The target is RelE, the toxin of a bacterial toxin–antitoxin pair, or addiction module.

Target sequence: MTPRTQEKLRYAVAILETVQPIPTKFVKKLTNTDFYELRVSVDNEVRVILFAADNENINLASSVVLLNGFVKKSTKDYDKEITKAINILRRLL

The binder is an antibody Fv, numbered sequentially along each chain.

Starting design: VH: QVQLVQSGAEVKKPGSSVKVSCKASGGTFSNYGYSWVRQAPGQGLEYLGWIDAYDGRTKYNEKFKGRVTITADKSTSTAYMELSSLRSEDTAVYYCARNYRYGITPNFRGEYWGQGTMVTVSS VL: DVVMTQSPLSLPVTLGQPASISCRSSQSSPFIVRNRSKYWFQQRPGQSPRRLIYKVSNRDSGVPDRFSGSGSGTDFTLKISRVEAEDVGVYYCMQELLGLATFGQGTKLEIK

The predicted pose of the binder on its target:
Amino acid sequence: MTPRTQEKLRYAVAILETVQPIPTKFVKKLTNTDFYELRVSVDNEVRVILFAADNENINLASSVVLLNGFVKKSTKDYDKEITKAINILRRLL
Amino acid sequence: QVQLVQSGAEVKKPGSSVKVSCKASGGTFSNYGYSWVRQAPGQGLEYLGWIDAYDGRTKYNEKFKGRVTITADKSTSTAYMELSSLRSEDTAVYYCARNYRYGITPNFRGEYWGQGTMVTVSS
Amino acid sequence: DVVMTQSPLSLPVTLGQPASISCRSSQSSPFIVRNRSKYWFQQRPGQSPRRLIYKVSNRDSGVPDRFSGSGSGTDFTLKISRVEAEDVGVYYCMQELLGLATFGQGTKLEIK
Repeated sequence: MTPRTQEKLRYAVAILETVQPIPTKFVKKLTNTDFYELRVSVDNEVRVILFAADNENINLASSVVLLNGFVKKSTKDYDKEITKAINILRRLL
Repeated sequence: QVQLVQSGAEVKKPGSSVKVSCKASGGTFSNYGYSWVRQAPGQGLEYLGWIDAYDGRTKYNEKFKGRVTITADKSTSTAYMELSSLRSEDTAVYYCARNYRYGITPNFRGEYWGQGTMVTVSS
Repeated sequence: DVVMTQSPLSLPVTLGQPASISCRSSQSSPFIVRNRSKYWFQQRPGQSPRRLIYKVSNRDSGVPDRFSGSGSGTDFTLKISRVEAEDVGVYYCMQELLGLATFGQGTKLEIK
């Protein structure tokens, strides 16, 4: 991951930590799943799968878990990455 | 109203096992997780682990991994905790508690507790 | 491993005076943000634990308003504005993370 991408990701995480409500530019619900995505766009469309612990509404959750990151190339990537996210969350449990 | 009723006190010898029950009412049993916490006399609270009553997944405090087994029986709405290879330091009151469940993660919040089960390990 | 450090461990208080108990969790995982799964429990002599405060600052139903919680990051505090005789007992902080709970050592509150 490039330094520019790292800096943009660091900024997006800071927004996630401090801003309420979280702007939809940074976070979007993944329809028909238990997850959200953190959105970072630099040279590529970088996504980080998020899990909102203890509340379905990420703006009300007491903790947010950052799971897997990936470069989005098509919408087909989400099925694979959501499966990875589920497996990561199960190992953490 | 939520209620967790535990089995009665037990006296055990070192090296044996104990299985404590926790019967739940006041909700759909399989929608929740169930946690176990113990407290040695004069000591603080110590978390043992949890079970998701929906799919049977468990997670244990590493200190007790290999000696503790948590199970659930949907047909009787009852969670169980079994601790094997008992030592005198396992003498404690054992509590069950109901986990809040959201999505695939049963989150412990400590809202509902059983009455406790005293387990005494002595020669 | 998460370590919960509670202070003080013994708290003698004069009736009607304020009391304050602090708790600090060890450094959080970088993969978890907005870690507000922080709780306070009271255990009166001979009783099961009772939850007082959930999610840092929310009082449970039936908890008197003289109890309040606050905190940010790894540090959080329980305050009792005016201690009453019924407040005698042991107070535990707790952090929940993905189903696993870690309790502080406990603070024994007693009337002097």

The site centres on the target's strand residues F51–A52 and S63–L66, the loop A53–E56, and helices carrying L16, E17, L89 and L92. Binder residues are labelled heavy or light; all others are the target's. Every structure and binding effect described here is predicted by computation, not measured.

## Step 1: heavy R109W

Heavy R109, in CDR-H3, hydrogen-bonds to the backbone of target D54. With tryptophan there, the design is predicted to bind worse than the start, which remains the current lead. No reliable pose emerges, so a poor fit for the bulky indole is only a guess.

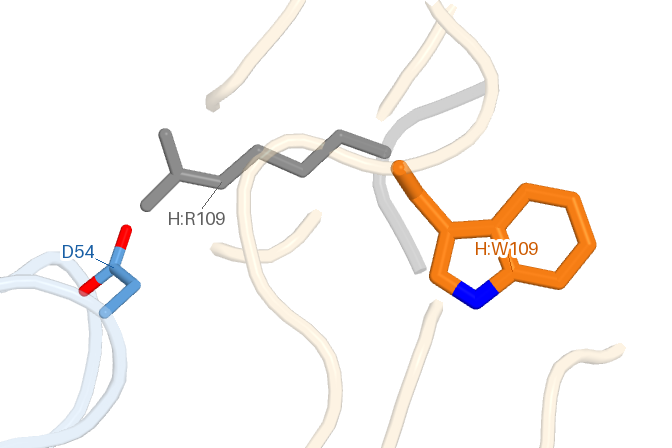
Heavy R109W overlaid on the earlier pose by target D54, with the old side chain gray, the new one orange and the target blue. These views use one predicted model apiece and draw its polar contacts as dashes; the text counts only contacts that most of the models share.

## Step 2: heavy R109S / light S37K

Heavy R109 bonds to target D54, and light S37, in CDR-L1, to S63. Predicted binding is about unchanged, and the lead stays. The serine makes no lasting contact, while the lysine lies against D54 and S62. CDR-H3 gains contacts at A53 and N55 but loses them at L89 and L93, perhaps an even trade.

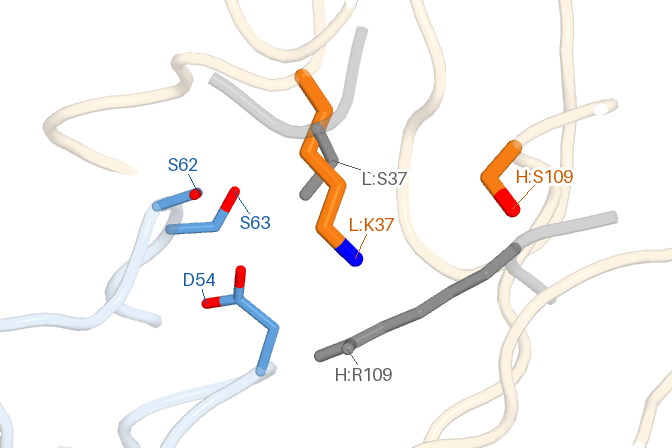
Light S37K / heavy R109S with target D54, S62 and S63.

## Step 3: heavy N107G / heavy R109S / light N35L

Heavy N107 grazes target D54, heavy R109 bonds to its backbone, and light N35 hydrogen-bonds to S63. The variant is predicted to bind worse, and its pose is uncertain. Leucine's side chain cannot hydrogen-bond and glycine may loosen CDR-H3, but neither effect is isolated.

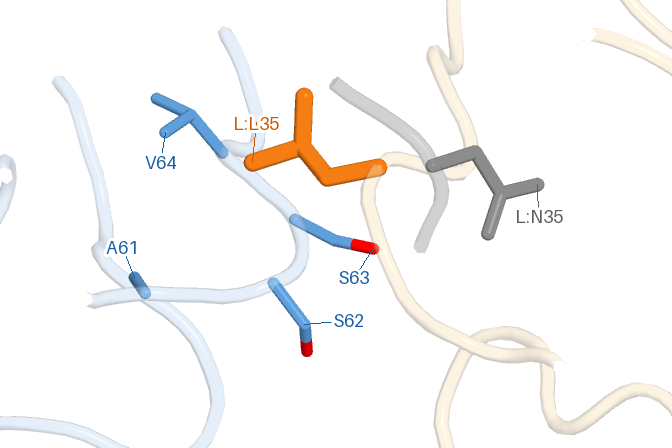
Light N35L overlaid on the earlier pose by target A61–V64.

## Step 4: heavy Y102L

Heavy Y102 rests against target D54 and N55 and hydrogen-bonds to the E56 backbone. The leucine version is predicted to bind worse. It cannot be placed reliably, but this polar loop probably suits a flat ring with a hydroxyl better than a branched hydrocarbon.

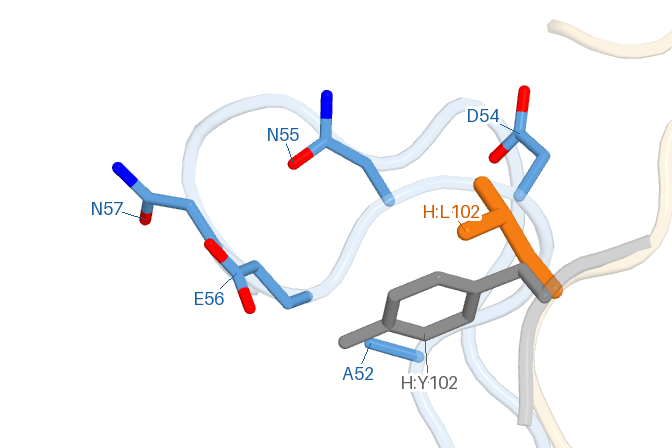
Heavy Y102L overlaid on the earlier pose by target D54, N55 and E56.

## Step 5: light V33Y / light N35S

Light V33 nestles among target L16, E17, V64 and L66 and pairs its backbone with V64; light N35 bonds to S63. Replacing both gives worse predicted binding and no dependable pose. Tyrosine may be too large for the space between helix and strand, though the shorter serine could contribute.

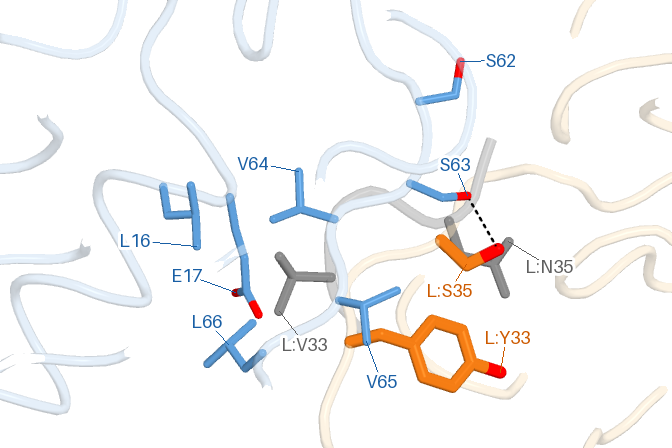
Light V33Y / light N35S with target L16, E17 and S62–L66.

## Step 6: light F31R / light I32L / light V33Y

Light F31 and light V33 pair their backbones with target L66 and V64, while light I32 brushes S63–V65. This design is predicted to bind worse, with its placement unresolved. Changing three consecutive side chains plausibly disturbs the strand-like pairing.

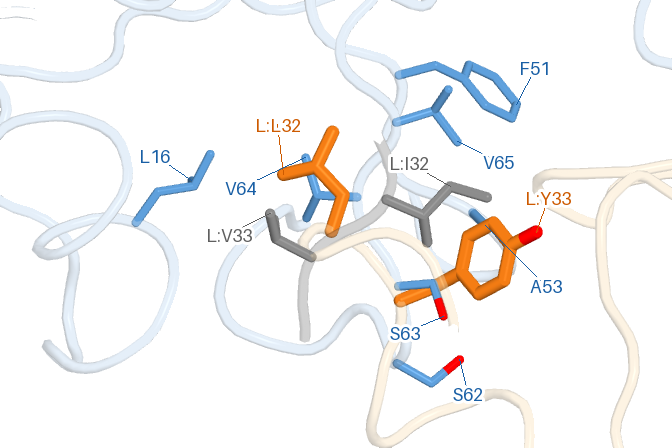
Light V33Y / light I32L overlaid on the earlier pose by target L16, F51 and S62–V65.

## Step 7: heavy T105W / light V33Y

Heavy T105 touches target L93, and light V33 sits between L16 and the strand. Predicted binding worsens, and no clear pose forms. Every variant carrying light V33Y has fared worse, which suggests crowding, although that substitution is never tested alone.

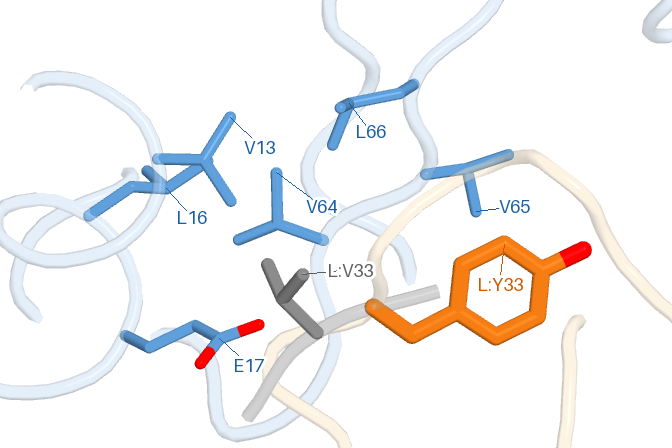
Light V33Y with target V13, L16, E17 and V64–L66.

## Step 8: light R34N

Light R34 lies against target E17, hydrogen-bonds to the I58 backbone and pairs its own backbone with S63. With asparagine, the design is predicted to bind worse. Its pose is unsettled, but the short, neutral side chain probably cannot replace arginine's long reach to backbone carbonyls.

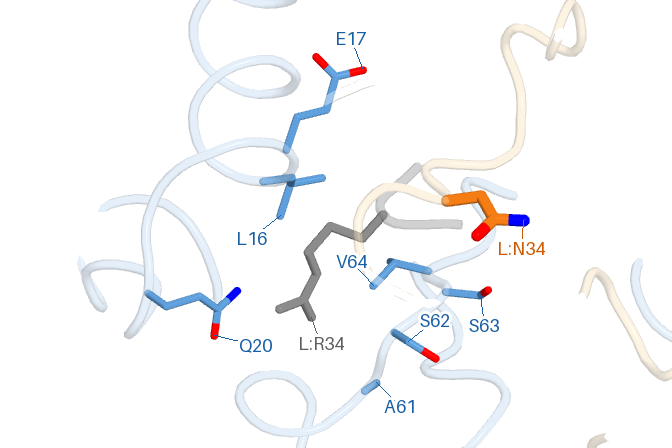
Light R34N with target L16, E17, Q20 and A61–V64.

## Step 9: heavy R109N / light R36Y

Heavy R109 bonds to target D54; light R36 leans on S62 and pairs with its backbone. The double substitution is predicted to bind worse and yields no trustworthy pose. Removing two positive charges near an acidic loop may matter, but the effects cannot be separated.

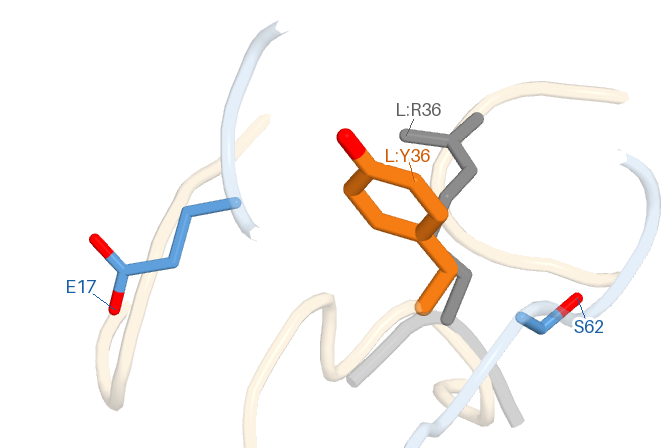
Light R36Y with target E17 and S62.

## Step 10: heavy G103L / heavy P106I / heavy R109Y

Heavy G103 and heavy P106 have no stable target contact, and heavy R109 bonds to D54. This variant is predicted to bind better and becomes the current lead, carrying all three substitutions forward.

The leucine meets target D34 and F51, the isoleucine finds no steady partner, and the tyrosine only grazes D54. Heavy Y102 adds contacts with F51, A53 and the N55 backbone. Covering hydrophobic F51 is a plausible source of the gain, though no single substitution can be credited.

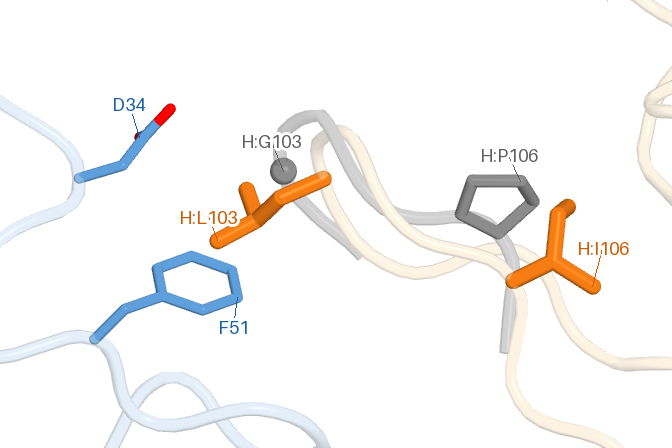
Heavy G103L / heavy P106I with target D34 and F51.

## Step 11: heavy Y102A / heavy I104L / light F31Y

Heavy Y102 now spans target F51–E56, and heavy I104 touches L89. Light F31 contacts V65 and L92 while pairing with L66. The result is predicted to bind far worse, without a reliable pose. Losing the heavy Y102 ring is the likeliest cause, given step 4, but the other substitutions may add to it.

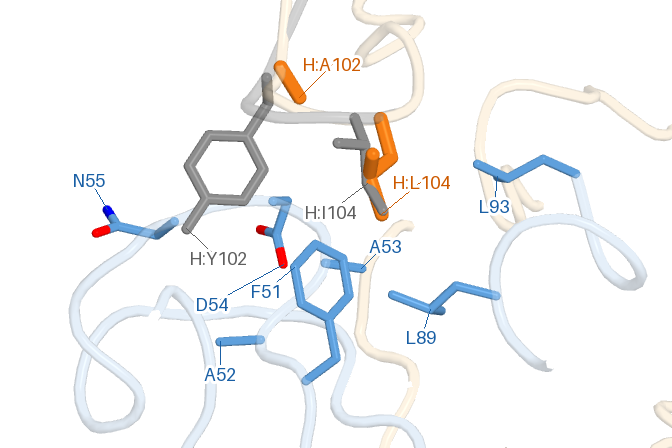
Heavy Y102A / heavy I104L with target F51–N55, L89 and L93.

## Step 12: heavy K59W / heavy N107H / light N35Y

Heavy K59, in CDR-H2, bonds to the backbones of target L92 and L93. Heavy N107 bonds to the A53 backbone and touches D54, and light N35 bonds to S63. Predicted binding stays about level, so the lead is kept.

Histidine preserves the A53 bond and lies against A53 and D54. Tryptophan has no steady contact, and tyrosine just brushes S62. The bonds from heavy K59 and light N35 thus seem dispensable, unless histidine compensates.

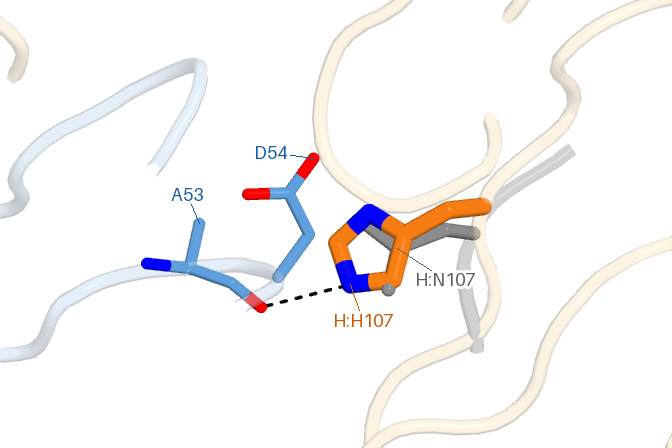
Heavy N107H with target A53 and D54.

## Step 13: light F31M / light E96D

Light F31 touches target V65 and L92 and pairs with L66; light E96, in CDR-L3, has no stable contact. The new design is predicted to bind better, and both substitutions enter the current lead.

Methionine retains the L66 pairing and L92 contact, while aspartate stays unengaged. Light R34 shifts from I58 toward L16, V19 and I22, and light N35 loses its S63 bond. The flexible methionine may let CDR-L1 resettle, but the contacts do not clearly explain the gain.

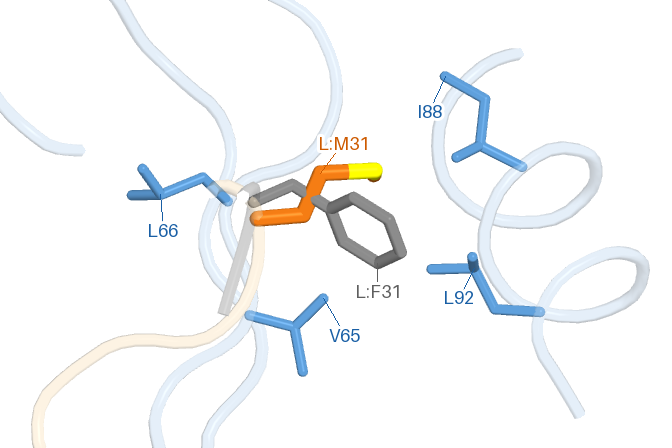
Light F31M with target V65, L66, I88 and L92.

## Step 14: light R34H

Light R34 now hydrogen-bonds to target Q20 and the L16 and V19 backbones, and also contacts E17, I22 and V64. Histidine makes predicted binding worse. It bonds only to S63, and neighbouring light V33 loses its packing against L16 and V64. As in step 8, arginine's length and multiple hydrogen-bond donors appear important.

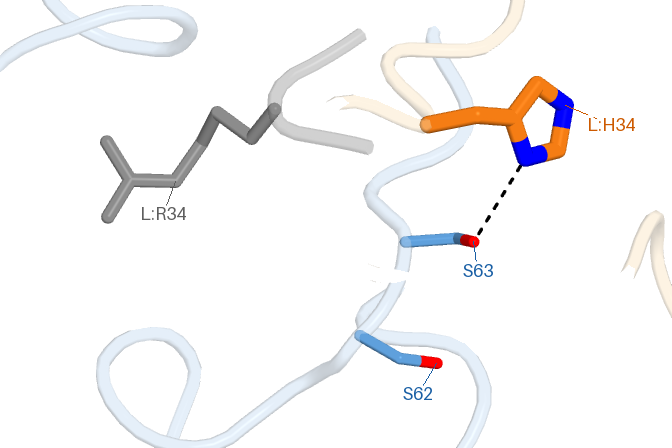
Light R34H with target S62 and S63, the old binder overlaid on the new pose.

## Step 15: light R36S

Light R36 rests on target S62 and pairs with its backbone. The serine variant is predicted to bind worse. It keeps the pairing and adds a bond to the S62 backbone, but no longer packs there. Contacts from heavy Y109 to D54 and light M31 to L92 also go. The extra bond apparently cannot replace arginine's surface or charge.

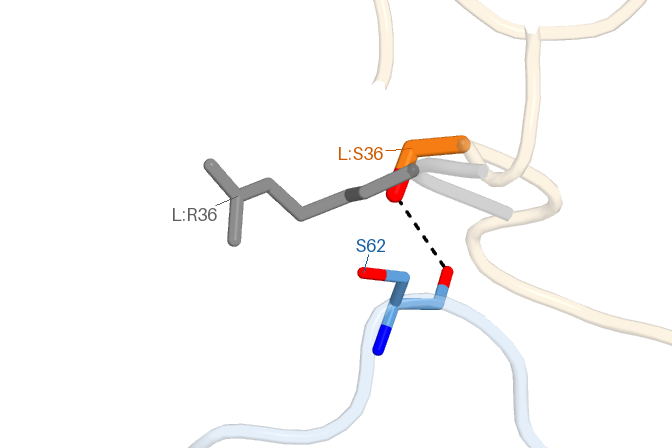
Light R36S with target S62.

## Step 16: heavy N107D / light L98N

Heavy N107 lightly touches target A53 and D54, while light L98 sits against V65 and L93. Predicted binding is far worse, and the pose is undetermined. An acid beside D54 could be repelled, and an amide suits a hydrophobic patch poorly; either or both may be responsible.

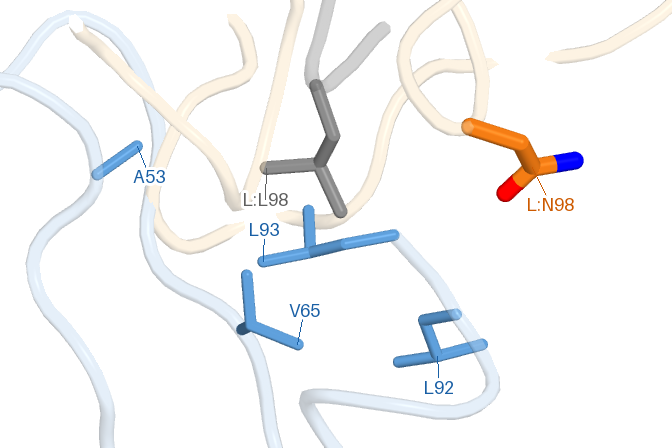
Light L98N overlaid on the earlier pose by target A53, V65, L92 and L93.

## Step 17: light P30L

Light P30 only skims target L66. With leucine, the design is predicted to bind better and becomes the current lead. The new side chain lies against V65 and L92, taking over the L92 contact from light M31, and heavy Y102 gains bonds to the A52 and N55 backbones. Better coverage of the hydrophobic surface between strand and helix is the likely reason.

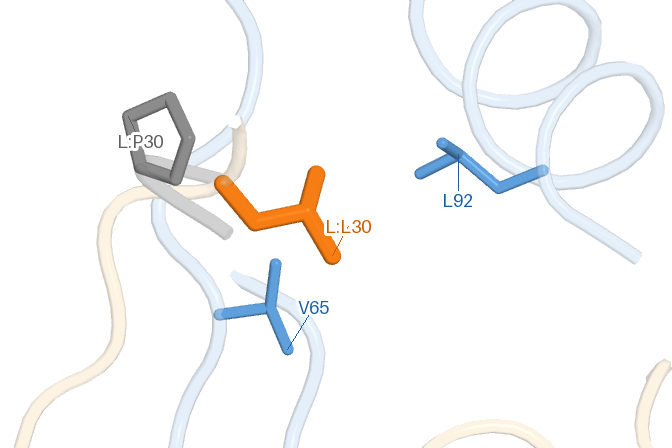
Light P30L with target V65 and L92, the old binder overlaid on the new pose.

## Step 18: heavy L103H / light M31S

Heavy L103 contacts target D34, F51 and E56; light M31 touches L66 and pairs with its backbone. This variant is predicted to bind far worse and has no reliable pose. Both substitutions put polar groups against hydrophobic residues, a likely cost that cannot be divided between them.

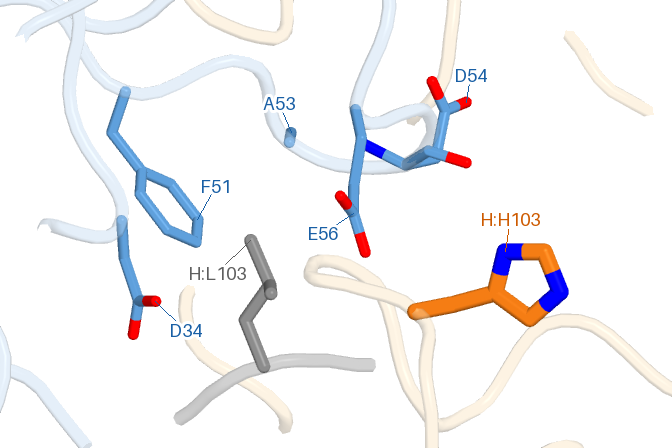
Heavy L103H overlaid on the earlier pose by target D34, F51 and E56.

## The final design and what the target favors

The best design is the lead from step 17, predicted to bind far better than the start, with a confidently modelled interface. It carries heavy G103L/P106I/R109Y and light P30L/F31M/E96D.

Final design: VH: QVQLVQSGAEVKKPGSSVKVSCKASGGTFSNYGYSWVRQAPGQGLEYLGWIDAYDGRTKYNEKFKGRVTITADKSTSTAYMELSSLRSEDTAVYYCARNYRYLITINFYGEYWGQGTMVTVSS VL: DVVMTQSPLSLPVTLGQPASISCRSSQSSLMIVRNRSKYWFQQRPGQSPRRLIYKVSNRDSGVPDRFSGSGSGTDFTLKISRVEAEDVGVYYCMQDLLGLATFGQGTKLEIK

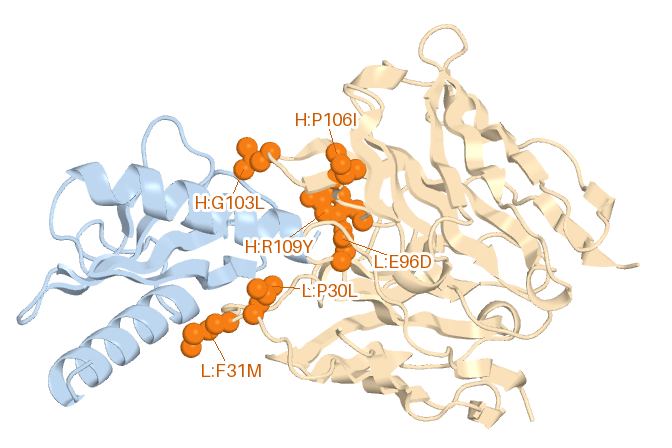
The whole final complex, target pale blue and binder pale orange, with side chains that differ from the start as orange spheres.

The predictions favor a CDR-L1 that runs along the target strand, with the backbones of light 31, 33 and 36 bonded to L66, V64 and S62. They favor arginine at light 34 and light 36, and probably a compact hydrophobic residue at light 33. In CDR-H3, they favor tyrosine at heavy 102, lying along target F51–E56 and bonding to its backbone.

Nonpolar side chains suit the surface formed by target F51, V65, L89 and L92. Leucine at light 30 has direct support, while leucines at heavy 103 and light 98 and methionine at light 31 are supported only by combined substitutions. Heavy 59, heavy 109 and light 35 appear more tolerant, although tryptophan at heavy 109 is disfavored.

The predictions argue against removing the heavy Y102 ring or shortening light R34 or light R36. With less certainty, they also argue against bulk at light 33, an acid beside target D54, and polar replacements over the hydrophobic patch.